Student: Which surface does the binder cover? The target is a bacterial ABM domain-containing protein: MFARVITVHAQPGKIDEAATVYRDSIIPAAKNQKGFKDAMLLTDPVTGKGISVTLWETEADQKASEASGYVSQQLAKIVPLLAGPPVRESFVVSAKG

The starting antibody Fv, with each chain numbered sequentially, is: VH: QVQLTESGPGLVAPSQSLSITCTVSGFDFTGAWYHWVRQPPGKGLEWLVVIWGDGSTYYNSALKSRLSISKDNSKSQVFLKMNSLQTDDTAMYYCAREDYMDYWGQGTTLTVSS VL: DIELTQSPATLSVTPGDSVSLSCRASQSEFFFFHWYQQKSHESPRLLIKYTSELQSGIPSRFSGSGSGTDFTLSINSVETEDFGMYFCQQADLSGSTFGGGTKLEIK

Folding the sequences together gives this model.
């Protein structure tokens, strides 16, 4: 199982709007992607920092979602709310509870 | 209404430095992203640099050693500095905002001539 | 660094024709892709954002499409005000690149 982690910083006062978009639009779209397993968004409402964690069955499924333009389509939904560039990282899920 | 207005020296000698300013109005300046883009006479657009709302900066790799970008949130201004000017730096210099650049300034012309 | 190759360099058409302008990226790994129009002595004007999203105030005869490395701007029934330069753009975390441009001119 593999994870894509995207770290963002929202503009002042915009983190709740970003969380709403994630819940109502990004998560539903993610569920239609091959190999999608789970998603969560962690937020710090004081700093406006957000961390999106999406879980994928295989590395190939995760990479296919990036190559297809799916990730770019989802990022486009929140880009107007961001103060800094998203940071994208990939991980192996070594343990999960 | 959002406006971006560039201002600069117009004419500069080779080997000197460029300093140009983009003044922004009609918009919440602090959180937005700003780009500098140049266009030599009769040529295409060349992206130079971006500054994000959080102050992060990214530069055109071919020009990175000669460029710097900064901003002053209290004045709603973005600044471009370019060192070691040559005649092929002659161009219109634009500032633009956001990743899809929905607003552009009218541009300021720089002529580098001996 | 990503390079964008626009083709053709010049496209001569009669008003009423439908045309497609091509932009090819050297790599498929970037976040965003946009199209701009520039008329003589004017600043660039955003037409299409995020590959296919029409910018507010742009006529519906403009459309964008593409995926991977191949992107297209289409103009259905060219009007006289459409003549000028067209530029494609990619953007990612390490910067942005413009294509060399396509000139749309009257035949």
């Amino acid at each position: 199982m593999f994870a894509r982690v995207i770290t963002v910083h929202a503009q002042p006062g915009k983190i709740d709007e970003a969380a709403t978009v994630y819940r109502d639009s990004i998560i539903p779209a993610a569920k239609n992607q091959k190999g999608f397993k789970d998603a969560m968004l962690l937020t710090d409402p004081v700093t406006g920092k957000g961390i999106s964690v999406t879980l994928w069955e295989t590395e190939a499924d995760q990479k296919a979602s990036e190559a297809s333009g799916y990730v770019s389509q989802q990022l486009a939904k929140i880009v107007p709310l961001l103060a800094g560039p998203p940071v994208r990282e990939s991980f192996v899920v070594s343990a999960k509870g | 209404q959002v406006q971006l207005t560039e201002s600069g020296p117009g004419l500069v000698a080779p080997s000197q430095s460029l300093s140009i300013t983009c003044t922004v109005s009609g918009f919440d300046f602090t959180g937005a992203w700003y780009h500098w883009v140049r266009q030599p006479p009769g040529k295409g657009l060349e992206w130079l640099v971006v500054i994000w709302g959080d102050g992060s900066t990214y530069y055109n790799s071919a020009l990175k050693s000669r460029l710097s970008i900064s901003k002053d949130n209290s004045k709603s201004q973005v600044f471009l500095k370019m060192n070691s000017l040559q005649t092929d730096d002659t161009a219109m210099y634009y500032c633009a905002r956001e990743d899809y650049m929905d607003y552009w300034g009218q541009g300021t012309t720089l002529t580098v001539s001996s | 660094d990503i390079e964008l190759t626009q083709s053709p360099a010049t496209l001569s058409v009669t008003p009423g024709d439908s045309v497609s302008l091509s932009c090819r990226a050297s790599q498929s790994e970037f976040f965003f892709f946009h199209w701009y129009q520039q008329k003589s002595h004017e600043s660039p004007r955003l037409l299409i954002k995020y590959t296919s999203e029409l910018q507010s105030g742009i006529p519906s005869r403009f459309s964008g499409s593409g995926s991977g490395t191949d992107f297209t701007l289409s103009i259905n029934s060219v009007e006289t005000e459409d003549f000028g330069m067209y530029f494609c753009q990619q953007a990612d975390l390490s910067g942005s690149t413009f294509g060399g441009g396509t000139k749309l001119e009257i035949k």

Tutor: It covers a helical stretch of the target bearing Ser72, Leu75, Ala76 and Val79, the following loop from Leu82 to Pro86, and nearby Gln11 and Arg88. The light chain lies mainly along the helix, and the heavy chain along the loop and Gln11. Every structure and binding effect here is computed, not measured.

Student: Is heavy Gly31 to Lys, in CDR-H1, bad news for binding?

Tutor: No, the prediction is neutral. The glycine backbone hydrogen-bonds to the target's Gln11, whereas lysine only grazes that residue. Light Phe32 picks up contact with the target's Ser72, but there is no net benefit, and the starting sequence remains the working design.

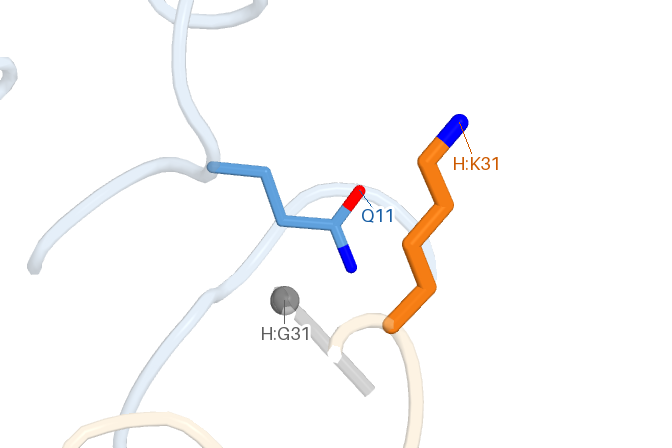
Heavy Gly31 to Lys beside Gln11, with the old side chain gray, the new one orange and target residues blue. Only one of the repeated predictions is pictured each time, with dashes for its possible hydrogen bonds; some don't hold up in repeat predictions, and the text doesn't count them.

Student: Does it hurt or help to combine heavy Gly53 to Tyr and Ser56 to Pro with light Phe31 to Tyr and Tyr50 to Trp?

Tutor: It is predicted to hurt. Originally, these binder residues meet the target's Ala83, Pro85, Ser72 and Ala76 respectively, with light Phe31 also against Leu75 and Arg88. The mutant has no reliable placement and is dropped. Tyrosine or proline might distort CDR-H2, but no single substitution can be blamed.

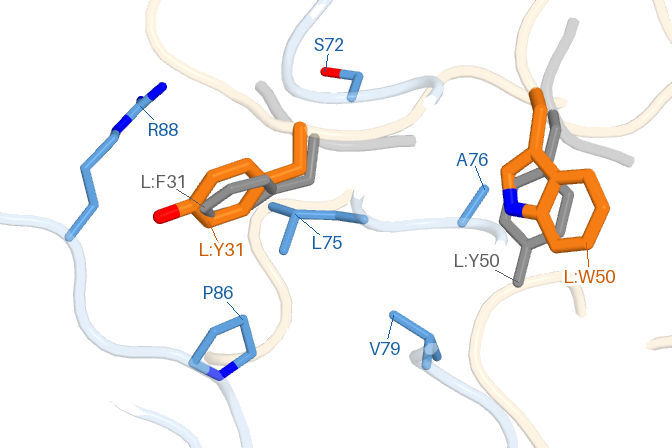
Light Phe31 to Tyr and Tyr50 to Trp, with target Ser72, Leu75, Ala76, Val79, Pro86 and Arg88.

Student: Is heavy Trp52 to Asp and Ser56 to Trp, plus light Phe31 to Leu and Tyr50 to Phe, a gain or a loss?

Tutor: A large predicted loss, so it is discarded. Heavy Trp52 had rested on the target's Gly84 and Pro85, and a small, charged aspartate seems a poor replacement for that broad ring. However, the pose is too uncertain to assign new contacts, and the other substitutions may contribute.

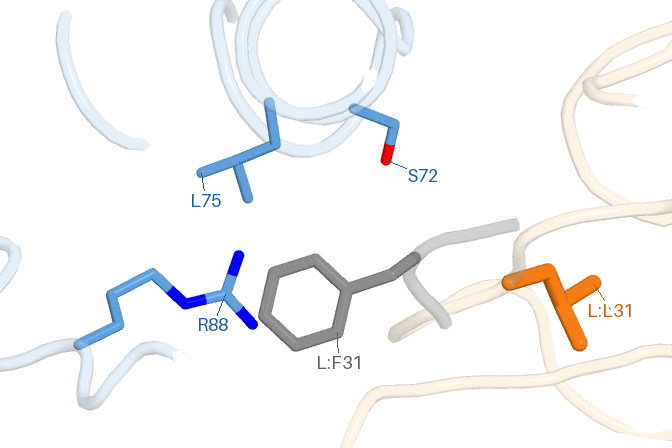
Light Phe31 to Leu, laid onto the earlier pose, with target Ser72, Leu75 and Arg88.

Student: Tell me if heavy Gly31 to His compromises binding.

Tutor: It doesn't; it strengthens predicted binding. The backbone hydrogen bond to the target's Gln11 gives way to packing against Gln11 and Pro12, and light Phe32 gains Ser72. A compact polar ring may settle here more readily than a long, flexible lysine. This becomes the working design.

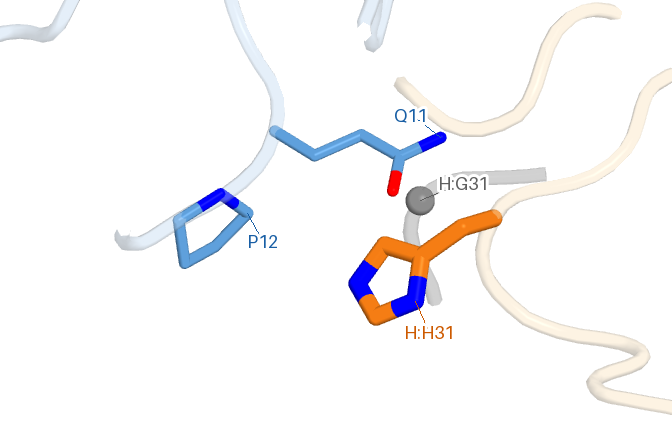
Heavy Gly31 to His, with target Gln11 and Pro12.

Student: How does binding shift with light Phe30 to Leu, in CDR-L1?

Tutor: The prediction hardly shifts. In the working design, this phenylalanine has no stable contact, while leucine reaches the target's Val71, Ser72, Leu75 and Arg88. The contacts don't explain why that brings no gain. Phenylalanine stays for now.

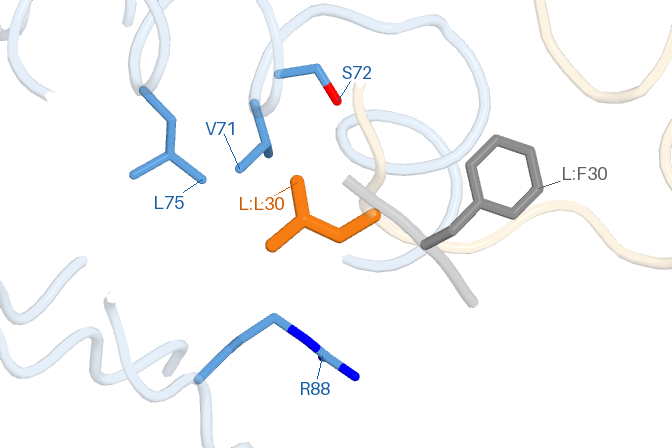
Light Phe30 to Leu, with target Val71, Ser72, Leu75 and Arg88.

Student: Does light Phe32 to Tyr reduce binding?

Tutor: Yes, sharply, in the prediction. Phenylalanine lies against the target's Ser72, Leu75 and Val79. Tyrosine trades that packing for a backbone hydrogen bond to Ser72, while light Phe31 gains Val71. The added hydroxyl probably fits poorly against this largely nonpolar helix face, so Phe32 is kept.

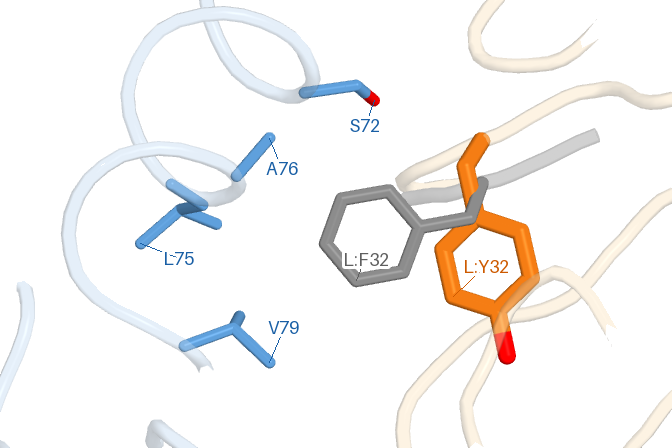
Light Phe32 to Tyr, with target Ser72, Leu75, Ala76 and Val79.

Student: Are heavy His31 to Asn and Asp99 to Phe, with light Phe30 to Leu and Leu93 to Phe, bad news?

Tutor: No, good news: predicted binding rises. Heavy Asn31 gives up the target's Pro12 but both packs against Gln11 and hydrogen-bonds to it through the backbone. In CDR-H3, Phe99 rests on Val79, which aspartate only brushed. Light Leu30 meets Val71, and in CDR-L3, Phe93 reaches Leu75 and Val79 as well as leucine's partner, Pro86.

Better cover of the hydrophobic patch is a plausible cause, though the credit cannot be divided. All four substitutions enter the working design.

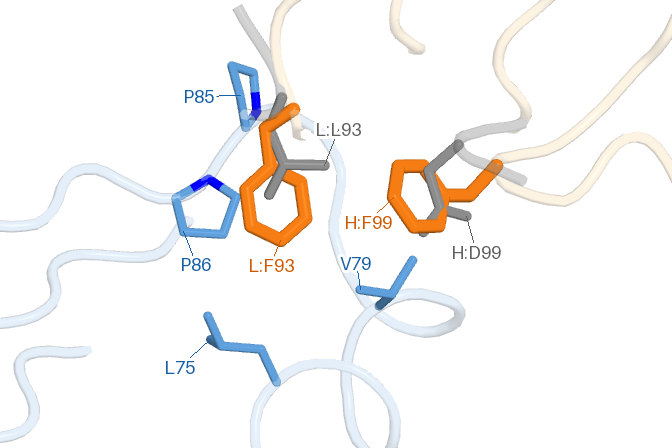
Light Leu93 to Phe and heavy Asp99 to Phe, with target Leu75, Val79, Pro85 and Pro86.

Student: Does heavy Asp54 to Tyr, with light Ser28 to Asn, Phe32 to Tyr and Phe93 to Gly, hurt or help?

Tutor: It hurts badly in the prediction, and is set aside. The binder shifts, and heavy Tyr54 swaps the target's Ala83 for Gln11. Light Asn28 has no lasting contact, Tyr32 loses Ala76, and Gly93 merely skims Pro85. New contacts with the target's loop apparently cannot offset these and other losses. Removing the ring at light 93 is a likely contributor, as is the tyrosine at 32.

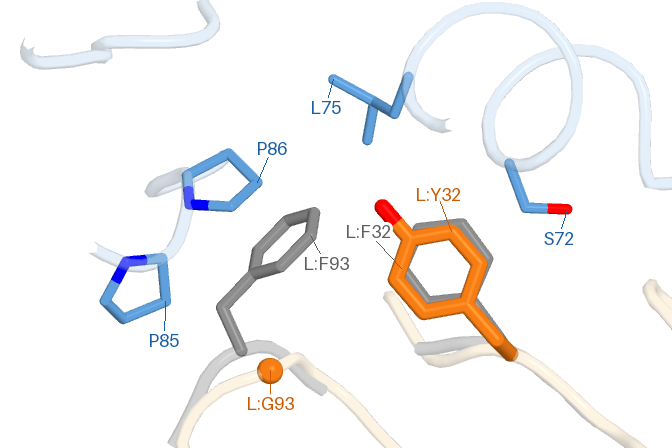
Light Phe32 to Tyr and Phe93 to Gly, with the old binder laid onto the new pose, near target Ser72, Leu75, Pro85 and Pro86.

Student: Gain or loss for heavy Trp52 to Val and Ser56 to Asn, with light Ser28 to Thr and Phe32 to Leu?

Tutor: A large computed loss, leaving the working design unchanged. Heavy Val52 and Asn56 no longer cover the target's Pro85, light Thr28 has no firm contact, and light Leu32 misses Leu75. The pose moves, and heavy Asp54 loses its backbone bond to Ala83. Shrinking both aromatic residues may loosen the hold on loop and helix together.

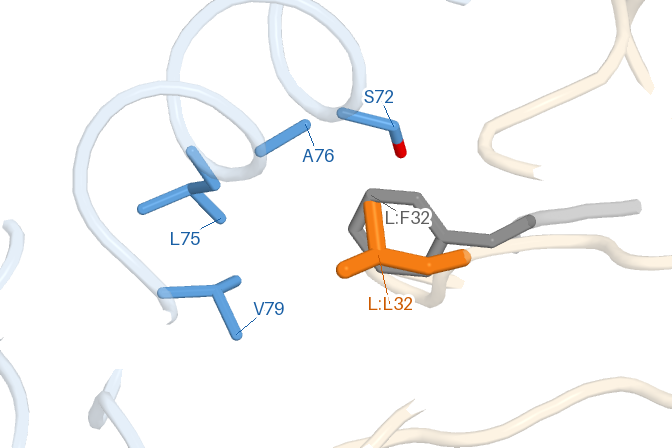
Light Phe32 to Leu, with target Ser72, Leu75, Ala76 and Val79.

Student: Does light Phe31 to His compromise binding?

Tutor: No, predicted binding is intact. Both residues hydrogen-bond to the target's Ser72 through the backbone, an interaction that need not depend on which ring is attached. The substitution is not adopted.

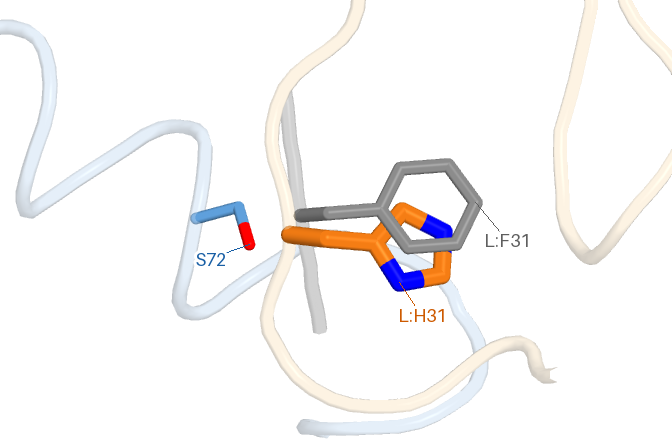
Light Phe31 to His, with target Ser72.

Student: How does binding shift with light Tyr50 to Trp, in CDR-L2?

Tutor: It stays about level in the prediction. Tryptophan keeps tyrosine's contact with the target's Ala76 and extends to Val79. Perhaps that adds little because other binder residues already cover Val79. Tyrosine stays.

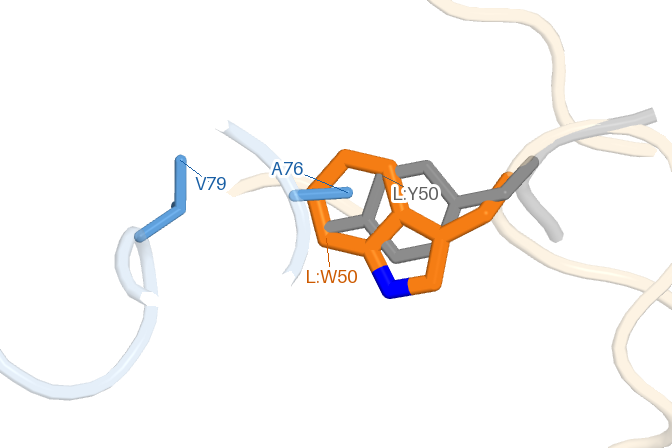
Light Tyr50 to Trp, with target Ala76 and Val79.

Student: Does light Phe32 to Leu, on its own, reduce binding?

Tutor: Yes, predicted binding falls. Phenylalanine spans the target's Ser72, Leu75 and Ala76, while leucine retains only Ser72. Together with the tyrosine result, this suggests the site needs a side chain both broad and nonpolar. Phe32 remains.

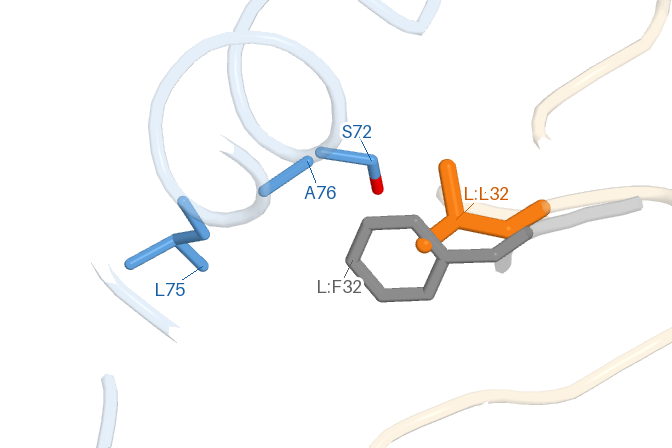
Light Phe32 to Leu, with target Ser72, Leu75 and Ala76.

Student: Is light Phe93 to Lys bad news?

Tutor: Yes, predicted binding suffers greatly. The ring had bridged the target's Leu75, Val79 and Pro86. Lysine finds no stable partner, and the binder takes a different pose. Burying a charge among those nonpolar side chains would presumably be costly, so Phe93 is retained.

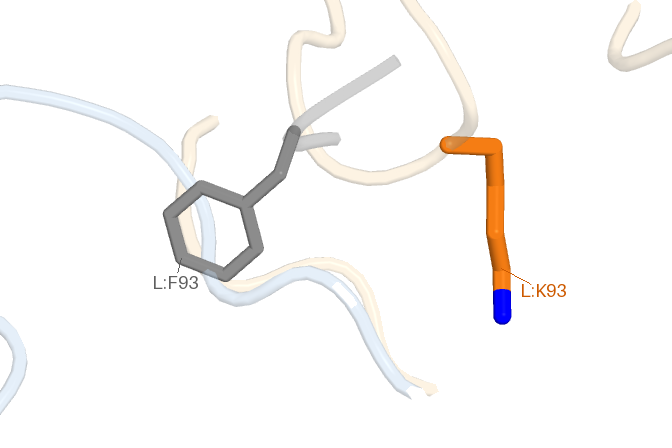
Light Phe93 to Lys, with the old binder laid onto the new pose and no target residue near enough to draw.

Student: Does light Phe31 to Thr hurt or help?

Tutor: It is predicted to help. The backbone bond to the target's Ser72 persists, and neighbouring light Leu30 now packs against the target's Arg88. Threonine, smaller than phenylalanine or histidine, may give CDR-L1 room to settle. It joins the working design.

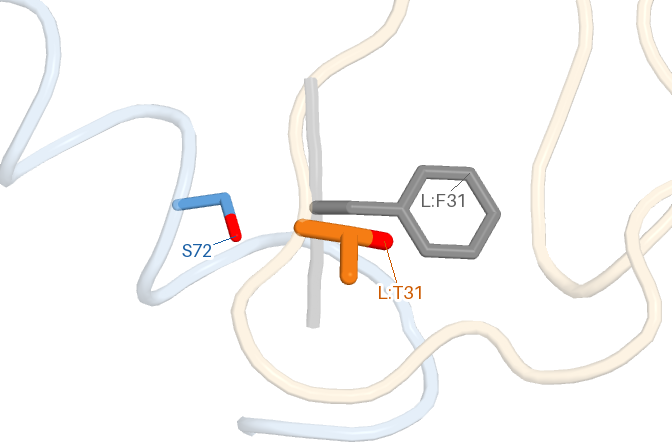
Light Phe31 to Thr, with target Ser72.

Student: Is heavy Asn31 to Gly, Tyr34 to Leu and Trp52 to Tyr, plus light Phe93 to Leu, a gain or a loss?

Tutor: A large predicted loss, so none is kept. Heavy Gly31 only brushes the target's Gln11, Leu82 and Ala83, and Tyr52 holds Gly84 and Pro85 but loses Ala83. Heavy 34 has no stable target contact either way. Light Leu93 keeps Pro86 but surrenders Leu75, Val79 and Pro85. Heavy Trp33 gains a hydrogen bond to the target's Leu82 backbone, which seemingly cannot repay the lost packing.

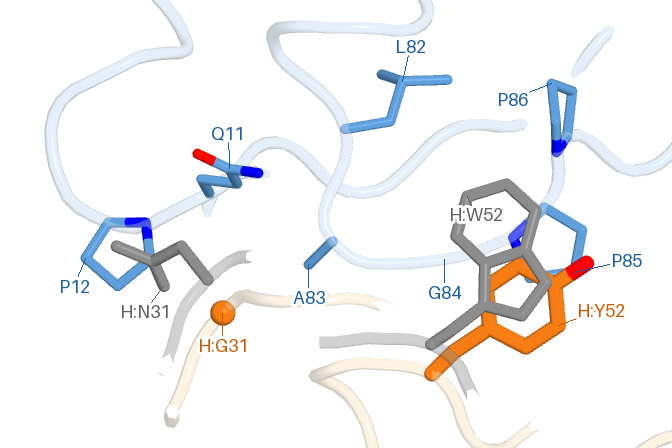
Heavy Trp52 to Tyr and Asn31 to Gly, with target Gln11, Pro12 and Leu82 through Pro86.

Student: Does heavy Asn31 to Gly alone compromise binding?

Tutor: Yes, predicted binding weakens, though less than with that combination. The backbone bond to the target's Gln11 survives, but the packing against it disappears. That suggests the asparagine side chain itself contributes, and it stays.

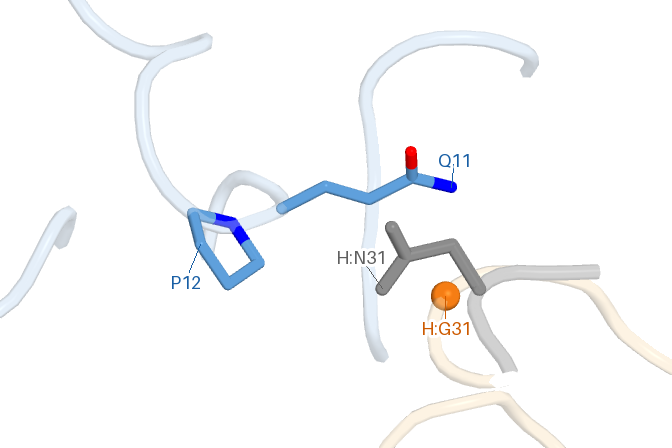
Heavy Asn31 to Gly, with target Gln11 and Pro12.

Student: How does binding shift with heavy Tyr58 to Met, in CDR-H2?

Tutor: There is little predicted shift. Methionine loses tyrosine's contact with the target's Pro85, and light Phe93 also lets go of that proline. Heavy Ser56 picks it up, perhaps compensating. The working design keeps tyrosine.

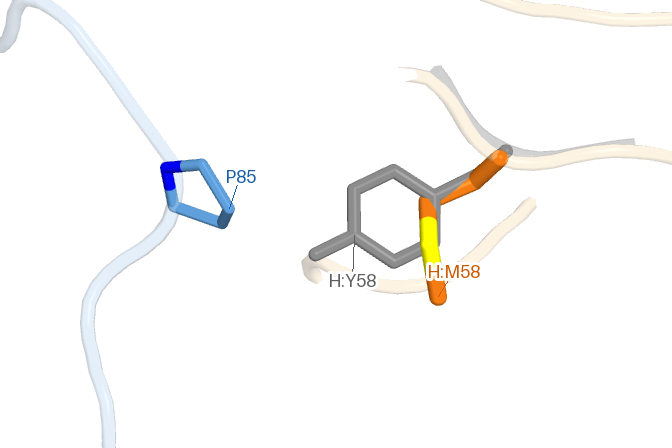
Heavy Tyr58 to Met, with target Pro85.

Student: Does heavy Asp54 to Asn reduce binding?

Tutor: No, predicted binding holds. Both residues lie against the target's Ala83 and form a backbone-to-backbone hydrogen bond with it, so the negative charge appears dispensable. Aspartate stays.

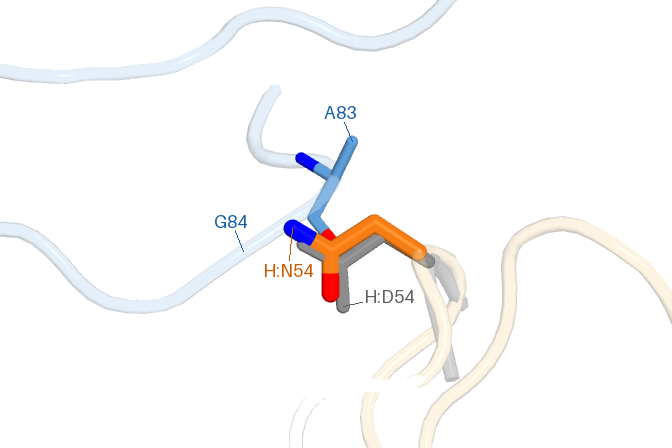
Heavy Asp54 to Asn, with target Ala83 and Gly84.

Student: Which design comes out best overall?

Tutor: The one carrying heavy Gly31 to Asn and Asp99 to Phe, with light Phe30 to Leu, Phe31 to Thr and Leu93 to Phe. Its predicted binding is far better than the start's, though the modelled interface is only moderately certain. Its sequence is: VH: QVQLTESGPGLVAPSQSLSITCTVSGFDFTNAWYHWVRQPPGKGLEWLVVIWGDGSTYYNSALKSRLSISKDNSKSQVFLKMNSLQTDDTAMYYCAREFYMDYWGQGTTLTVSS VL: DIELTQSPATLSVTPGDSVSLSCRASQSELTFFHWYQQKSHESPRLLIKYTSELQSGIPSRFSGSGSGTDFTLSINSVETEDFGMYFCQQADFSGSTFGGGTKLEIK

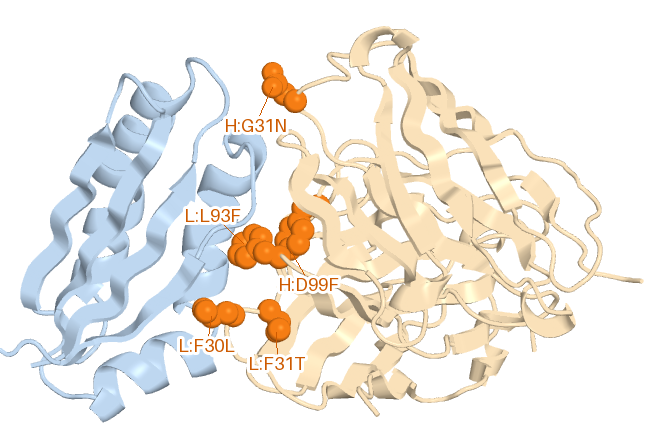
The whole final complex, with the target pale blue, the binder pale orange and side chains that differ from the start as orange spheres.

Student: So what does this target want from a binder?

Tutor: The predictions favor nonpolar cover over the target's Leu75, Val79 and Pro86. Phenylalanines at light 32 and 93 have the clearest support, joined by heavy Trp33 and Phe99, whose separate contributions are unknown. Heavy Trp52 covers the target's Ala83 to Pro85, and every mutant replacing it fares much worse, though always with other substitutions present.

Around that core, they favor a compact polar residue, Asn or His, at heavy 31 beside the target's Gln11, and a small threonine at light 31. Backbone hydrogen bonds run from light 31 to the target's Ser72, and from heavy 53 and 54 to its Ala83. Light 30 and 50 and heavy 54 and 58 tolerate the substitutions tried singly.

They argue against lysine at light 93, tyrosine or leucine at light 32, and glycine at heavy 31. Extra contacts alone do not guarantee a predicted gain, especially when they come at the expense of packing on the hydrophobic patch.